Editing a nanobody against a bacterial pleckstrin homology domain-containing protein from Actinomycetes

Target sequence: MAEMKVSGAELTVEFSRREQTWLHRSSLTVPLASVRQVTRVDRPLSVARGSRNGLVVSGFAKIGFWGVMVGPRQLVAAYRGKPGLHILLDRTPDGEKVDELVLSLDDADQLAELVGQRLGKS

Starting nanobody, numbered sequentially like the target: QVQLVESGGGSVQAGGSLRLSCAASGSTSSVVYMGWFRQAPGKEREGVAALDPGDGSTYYANSVKGRFTVSLDNAKNTVYLQMNSLKPEDTALYYCAALVPDYSSPSSLRLMDYWGQGTQVTVSA

Computed backbone of the complex, before any changes:
């Protein structure tokens, strides 16, 4: 599963070796200023939608990119029975072309609260 | 290499219909998605409709669902966009696109994109 950290003005997600194959990176770092919304979700698998370039293990895992041509482009690493975060991002001119993160995370509740406090919303 | 040629654009009154065509040539057997994007003046390019040639699955932007239909004629390697009940907000330059695996990087599962030059659709009130 992925691991997420908030450090300074940045949000960093580190991917497992299997996830890196489909995501083409060992990690993703975005400015916290680019985060529009963070939502704790019980079933991240159900958030991924649209055309895909990624791995699907039916009912168990989704890893890769969704919304490849149509809809919001989602970076996905989601697993059955593993709650996580749905994160909406503003695109930056020099940043990754990713509109949303859909991640199963071990510390989803704590990370949702931490990121939410850094955004100054409630 | 994939080459894409669009046709069928033009001017139409609101409520009217147009059919766009995109003829694909070259190495088309490895295409994983084909579809249509549009760009209105002062806006970012957005995906409108897409089709998986392998299983026939289709995908639509919410703003066009129920009005637009994407289809493929395998014999002609041609993708169509049937646009019905057109609105002024559909006015844009429409691009055909195809996504193909990037085999130049054996450790990467990236897609390469190929684009047509675009065809203008103008919908007047």
């Amino acid at each position: 599963m992925a691991e997420m950290k908030v450090s300074g003005a940045e949000l960093t997600v580190e991917f497992s070796r299997r996830e890196q194959t489909w995501l083409h990176r060992s990690s993703l770092t975005v400015p916290l200023a680019s985060v529009r919304q963070v939502t704790r979700v019980d079933r991240p698998l159900s958030v991924a939608r649209g055309s895909r370039n990624g791995l699907v293990v039916s009912g168990f895992a989704k890893i890769g990119f969704w919304g490849v041509m149509v809809g919001p482009r989602q970076l996905v690493a989601a697993y059955r029975g593993k709650p996580g975060l749905h994160i909406l991002l503003d695109r930056t001119p020099d940043g990754e072309k990713v509109d949303e993160l859909v991640l199963s995370l071990d510390d989803a509740d704590q990370l949702a609260e931490l990121v939410g406090q850094r955004l100054g919303k409630s | 290499q994939v080459q894409l040629v669009e046709s069928g654009g033009g001017s139409v009154q609101a409520g009217g219909s147009l059919r766009l065509s995109c003829a694909a040539s070259g190495s088309t057997s490895s295409v994983v998605y084909m579809g249509w994007f549009r760009q209105a003046p002062g806006k970012e390019r957005e995906g409108v409709a897409a089709l998986d040639p392998g299983d026939g699955s289709t995908y639509y932007a919410n703003s066009v669902k129920g009005r637009f239909t994407v289809s493929l004629d395998n014999a002609k390697n041609t993708v169509y966009l049937q646009m019905n009940s057109l609105k002024p907000e559909d006015t844009a330059l429409y691009y055909c696109a195809a996504l193909v695996p990037d085999y130049s990087s054996p450790s990467s599962l990236r897609l390469m994109d190929y684009w047509g030059q675009g065809t203008q659709v103008t919908v007047s009130a």

All structures were predicted, and each effect came from comparing modelled interfaces rather than from measurement.

Step 1. Y33H, in the binder's CDR1, was predicted to reduce affinity relative to the starting design, the first reference. Tyr33 had rested against the target's Ser51, Arg52 and Met69 and hydrogen-bonded to the Arg52 backbone. Histidine kept all of these contacts, so they did not explain the loss, although its smaller, more polar ring may have covered the patch less well.

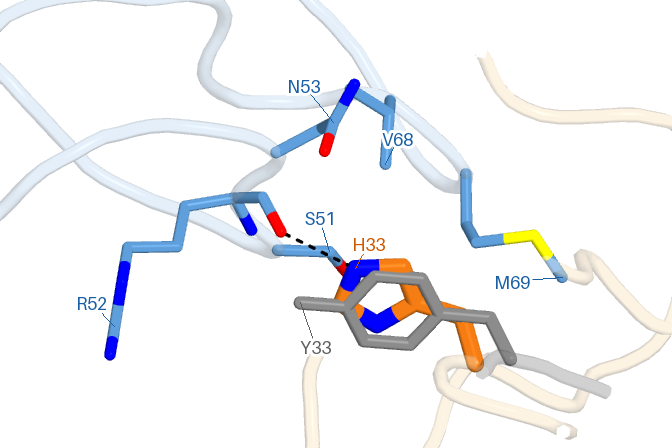
Y33H near target Ser51, Arg52, Asn53, Val68 and Met69, with the old side chain gray, the new one orange and target residues blue. Only one of the repeated predictions is pictured each time, with dashes for its possible hydrogen bonds; the text counts only contacts that most of the models share.

Step 2. Incorporating S108H in CDR3 boosted predicted affinity, and this variant became the reference. Neither serine nor histidine made a lasting contact with the target, so the gain had no direct explanation at the interface. An influence on the shape of the loop was one possibility.

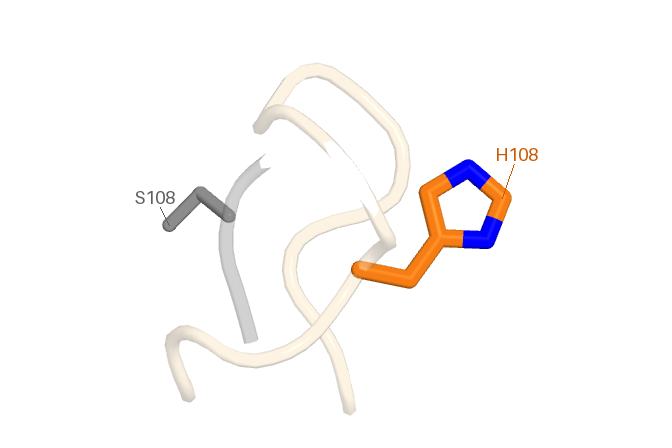
S108H, with the old binder laid onto the new pose and no target residue close enough to be drawn.

Step 3. The predicted binding outcome for S107Y, also in CDR3, was a loss against the reference. Unlike serine, tyrosine reached Thr21 in a target helix, and the binder's Leu109 picked up target His24. However, the binder's Tyr33 stopped packing against target Arg52. The new contacts may have come at the cost of a poorer fit elsewhere.

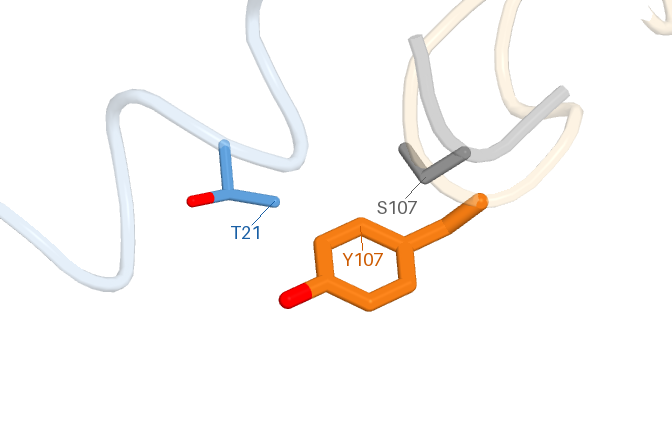
S107Y beside target Thr21.

Step 4. Swapped into the reference together, Y33H and S107Y impaired modelled binding. Tyr107 again met target Thr21, and the binder's Leu109 again reached His24. His33 kept Ser51, Met69 and the hydrogen bond to the Arg52 backbone, but lacked the packing against Arg52. Each edit had been unfavorable alone, and neither rescued the other.

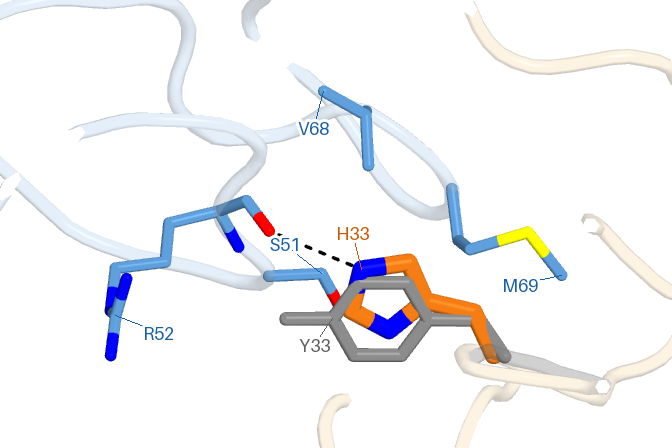
Y33H near target Ser51, Arg52, Val68 and Met69.

Step 5. Here P106Y with S107Y sharply lowered predicted binding. Neither original CDR3 residue had touched the target consistently, and the variant could not be placed reliably enough to read new contacts. Proline restricts the backbone, so replacing it with a second bulky ring may have unsettled the loop, but P106Y was never tried alone.

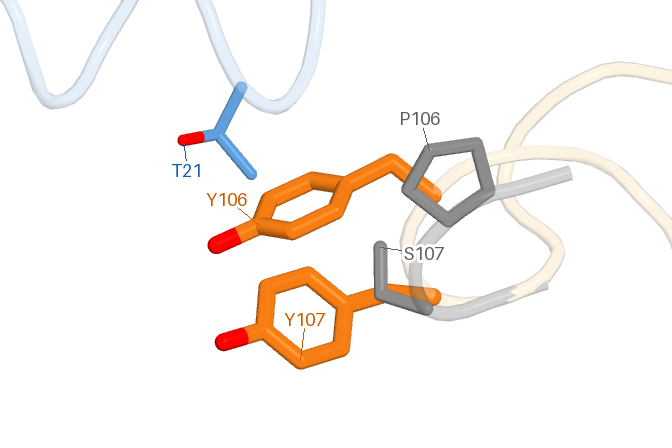
P106Y and S107Y near target Thr21.

Step 6. The variant carrying Y33W and L109P showed a large drop in computed affinity, and its position on the target became uncertain. Both edits altered interface residues: Tyr33 at the target's Ser51, Arg52 and Met69, and CDR3 Leu109, which lay against target Thr21 and Trp22 and made a backbone hydrogen bond to Asn53. Tryptophan might have been too large, and proline lacks a backbone NH and limits loop geometry. Either could have been responsible.

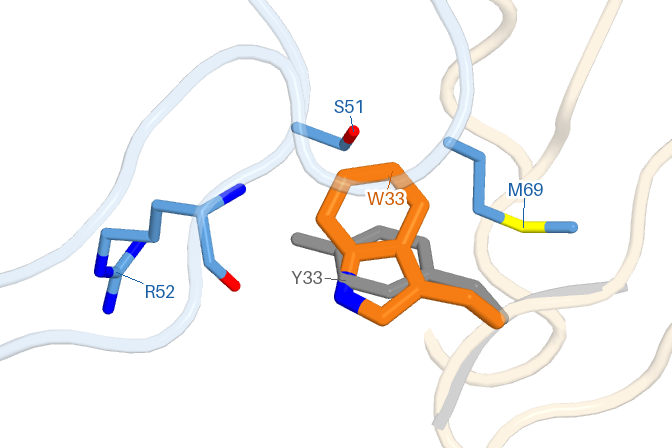
Y33W near target Ser51, Arg52 and Met69, with the variant laid onto the earlier design's pose.

Step 7. Incorporating L99F in CDR3 greatly reduced predicted affinity. Leu99 had been one of several binder residues gathered around target Met69, along with Tyr33, Phe37 and Ala50. Phenylalanine is also hydrophobic, yet it left no dependable model of the complex. This suggested a snug site with too little room for a larger, rigid ring.

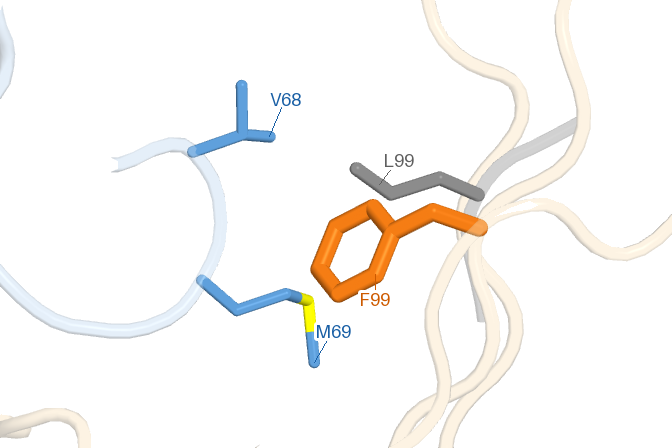
L99F beside target Val68 and Met69.

Step 8. For G54R in CDR2, the predicted outcome was a heavy loss. The binder's Gly54 had made no regular target contact, and the arginine variant had no trustworthy bound arrangement, so contacts offered no explanation. Glycine may have allowed a turn that other residues adopt poorly, or the added positive charge may have been unwelcome near target Arg52.

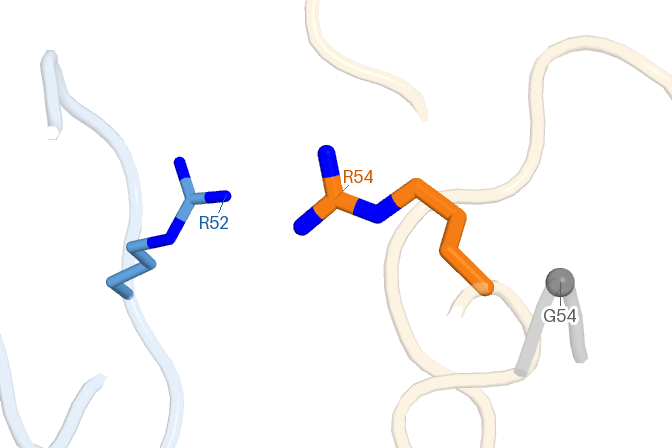
G54R near target Arg52.

Step 9. Introduced together into CDR3, R110I and L111R severely impaired modelled binding. Arg110 had leaned against target His24 and Leu111 against target Asn53, and afterwards the binder could not be positioned with confidence. Exchanging a charged side chain for a hydrophobic one, and the reverse next door, plausibly mismatched this stretch, although the two effects could not be separated.

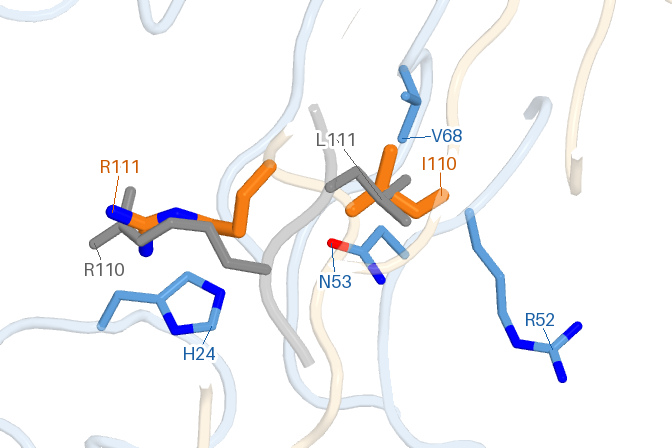
R110I and L111R near target His24, Arg52, Asn53 and Val68, with the variant laid onto the earlier design's pose.

Step 10. Here D113K, late in CDR3, raised predicted binding and joined S108H in the reference. Aspartate had no persistent target contact, whereas lysine grazed target Val68, and the binder's Leu99 now packed against that valine too. No new salt bridge appeared, so the benefit may have come from the longer side chain or a small loop adjustment rather than from charge pairing.

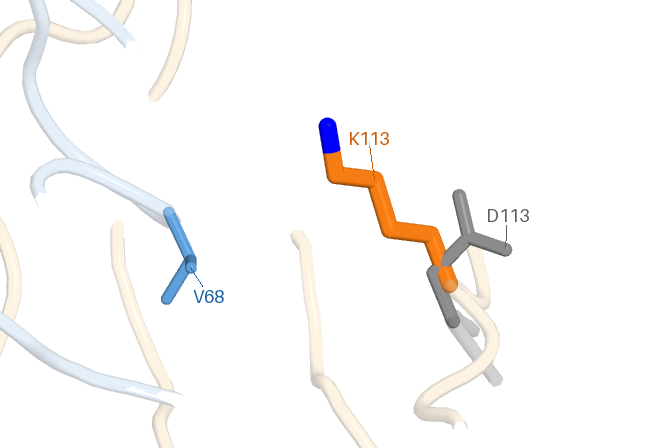
D113K beside target Val68.

Step 11. The variant combining G35N in CDR1 with L111V in CDR3 had much lower computed affinity and no convincing placement on the target. Gly35 had only brushed target Met69, while Leu111 had lain against target Asn53. Asparagine may have crowded the methionine with a polar group, or valine's branching near the backbone may have disturbed CDR3. Neither edit was tested separately.

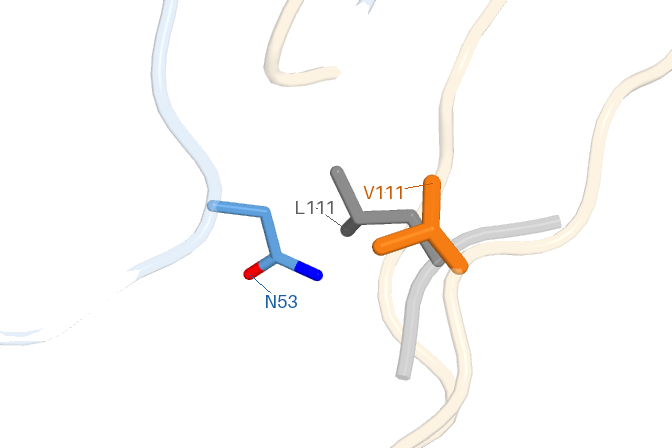
L111V near target Asn53, with the variant laid onto the earlier design's pose.

Step 12. Incorporating S107Y with L109G increased predicted affinity, and both edits entered the reference. Tyr107 settled against target Thr21 and His24. Gly109 gave up leucine's contacts with Thr21 and Trp22 but kept the backbone hydrogen bond to Asn53. The binder's His108 took over the packing against Thr21 and Trp22 and formed a backbone-to-backbone hydrogen bond with Thr21, while its Tyr33 and Leu99 lost touch with target Val68. Because S107Y had been unfavorable in step 3, removing the leucine probably made room for the loop to sit against the helix. Still, L109G was never tried alone, and the reference had since acquired D113K.

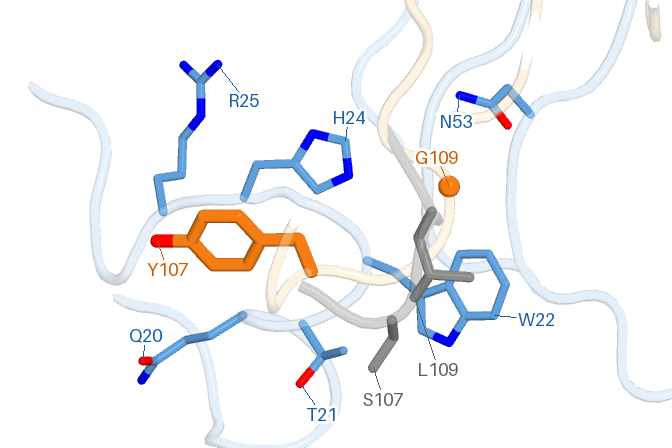
L109G and S107Y among target Gln20, Thr21, Trp22, His24, Arg25 and Asn53.

Step 13. The predicted outcome for Y107W with G109N was a wash, so the reference stood. Trp107 kept target Thr21 and His24 and extended to Gln20. Asn109 retained the backbone hydrogen bond to Asn53 and added contact with Trp22, and the binder's Tyr33 regained Val68. More contact brought no clear benefit, but the pair showed that glycine was not strictly required at position 109.

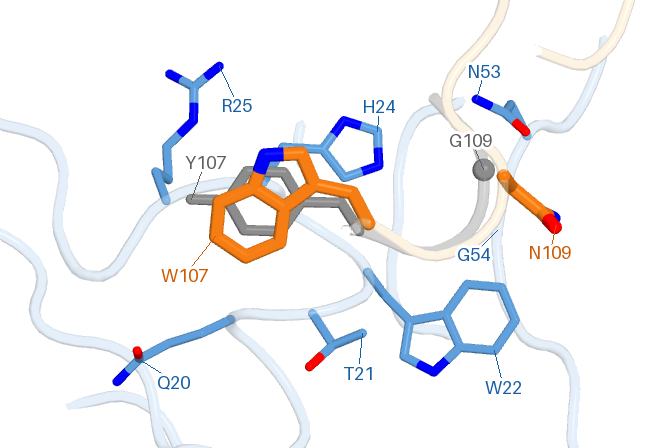
Y107W and G109N among target Gln20, Thr21, Trp22, His24, Arg25, Asn53 and Gly54.

Step 14. Swapped into the reference, L111N left modelled binding essentially unaltered and was not kept. Leucine's packing against target Asn53 gave way to a hydrogen bond with the same residue, and the binder's Tyr33 again reached Val68. Two amides pair readily, but the new bond may only have repaid the lost packing and the cost of shedding water.

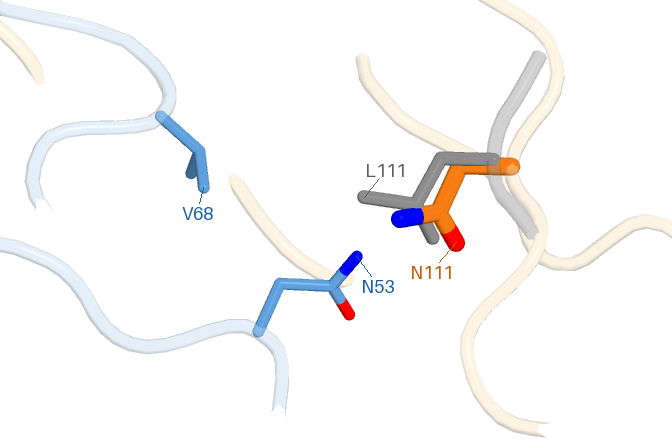
L111N near target Asn53 and Val68.

Step 15. Here V32H in CDR1 kept predicted binding about steady, and the reference was retained. Valine had no sustained target contact, while histidine just skimmed target Arg52 and Asn53, and the binder's Tyr33 once more met Val68. These glancing contacts were apparently too slight to matter.

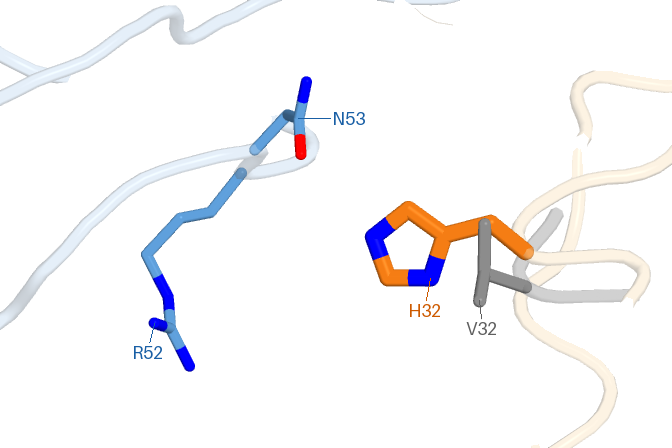
V32H near target Arg52 and Asn53.

The best design was the reference from step 12, carrying S107Y, S108H, L109G and D113K. Its predicted binding was far better than that of the start, although confidence in the modelled interface was only moderate.

Final sequence: QVQLVESGGGSVQAGGSLRLSCAASGSTSSVVYMGWFRQAPGKEREGVAALDPGDGSTYYANSVKGRFTVSLDNAKNTVYLQMNSLKPEDTALYYCAALVPDYSSPYHGRLMKYWGQGTQVTVSA

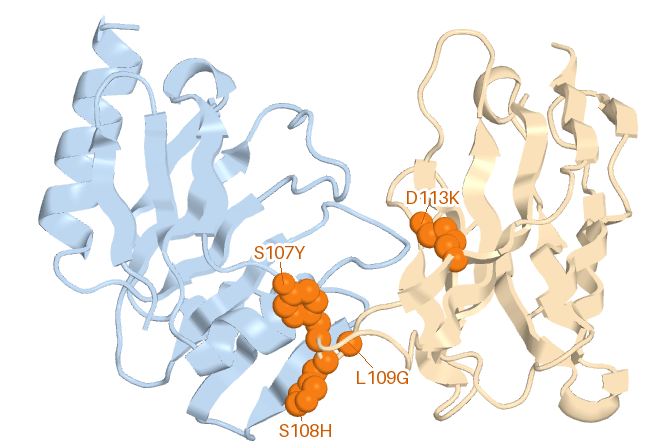
The whole final complex, with the target pale blue, the binder pale orange and the side chains that differ from the start as orange spheres.

The predictions favored a close, largely hydrophobic fit around target Met69, supplied by the binder's Tyr33, Phe37, Ala50 and Leu99. Tyrosine was preferred to histidine at position 33, where it also engaged the target's Ser51 and Arg52, and leucine was strongly preferred to phenylalanine at 99. The binder's Tyr59 covered target Gly50, Ser51 and Val70, and its framework Glu44 formed a salt bridge with target Arg91, though neither position was varied.

Along the target's Thr21, Trp22 and His24, the models favored an aromatic residue at binder position 107 paired with a small one at 109, either tyrosine with glycine or tryptophan with asparagine. Between them, His108 provided packing and backbone hydrogen bonds, while the backbone at 109 held target Asn53. The binder's Arg110 stayed against His24, position 111 could meet Asn53 with leucine or asparagine, and lysine was preferred to aspartate at 113.

The predictions argued against extra bulk at binder position 99, arginine at 54, and tyrosine at 107 while leucine remained at 109. P106Y, Y33W, L109P, R110I, L111R, G35N and L111V also warranted caution, though each appeared only within a strongly disfavored pair.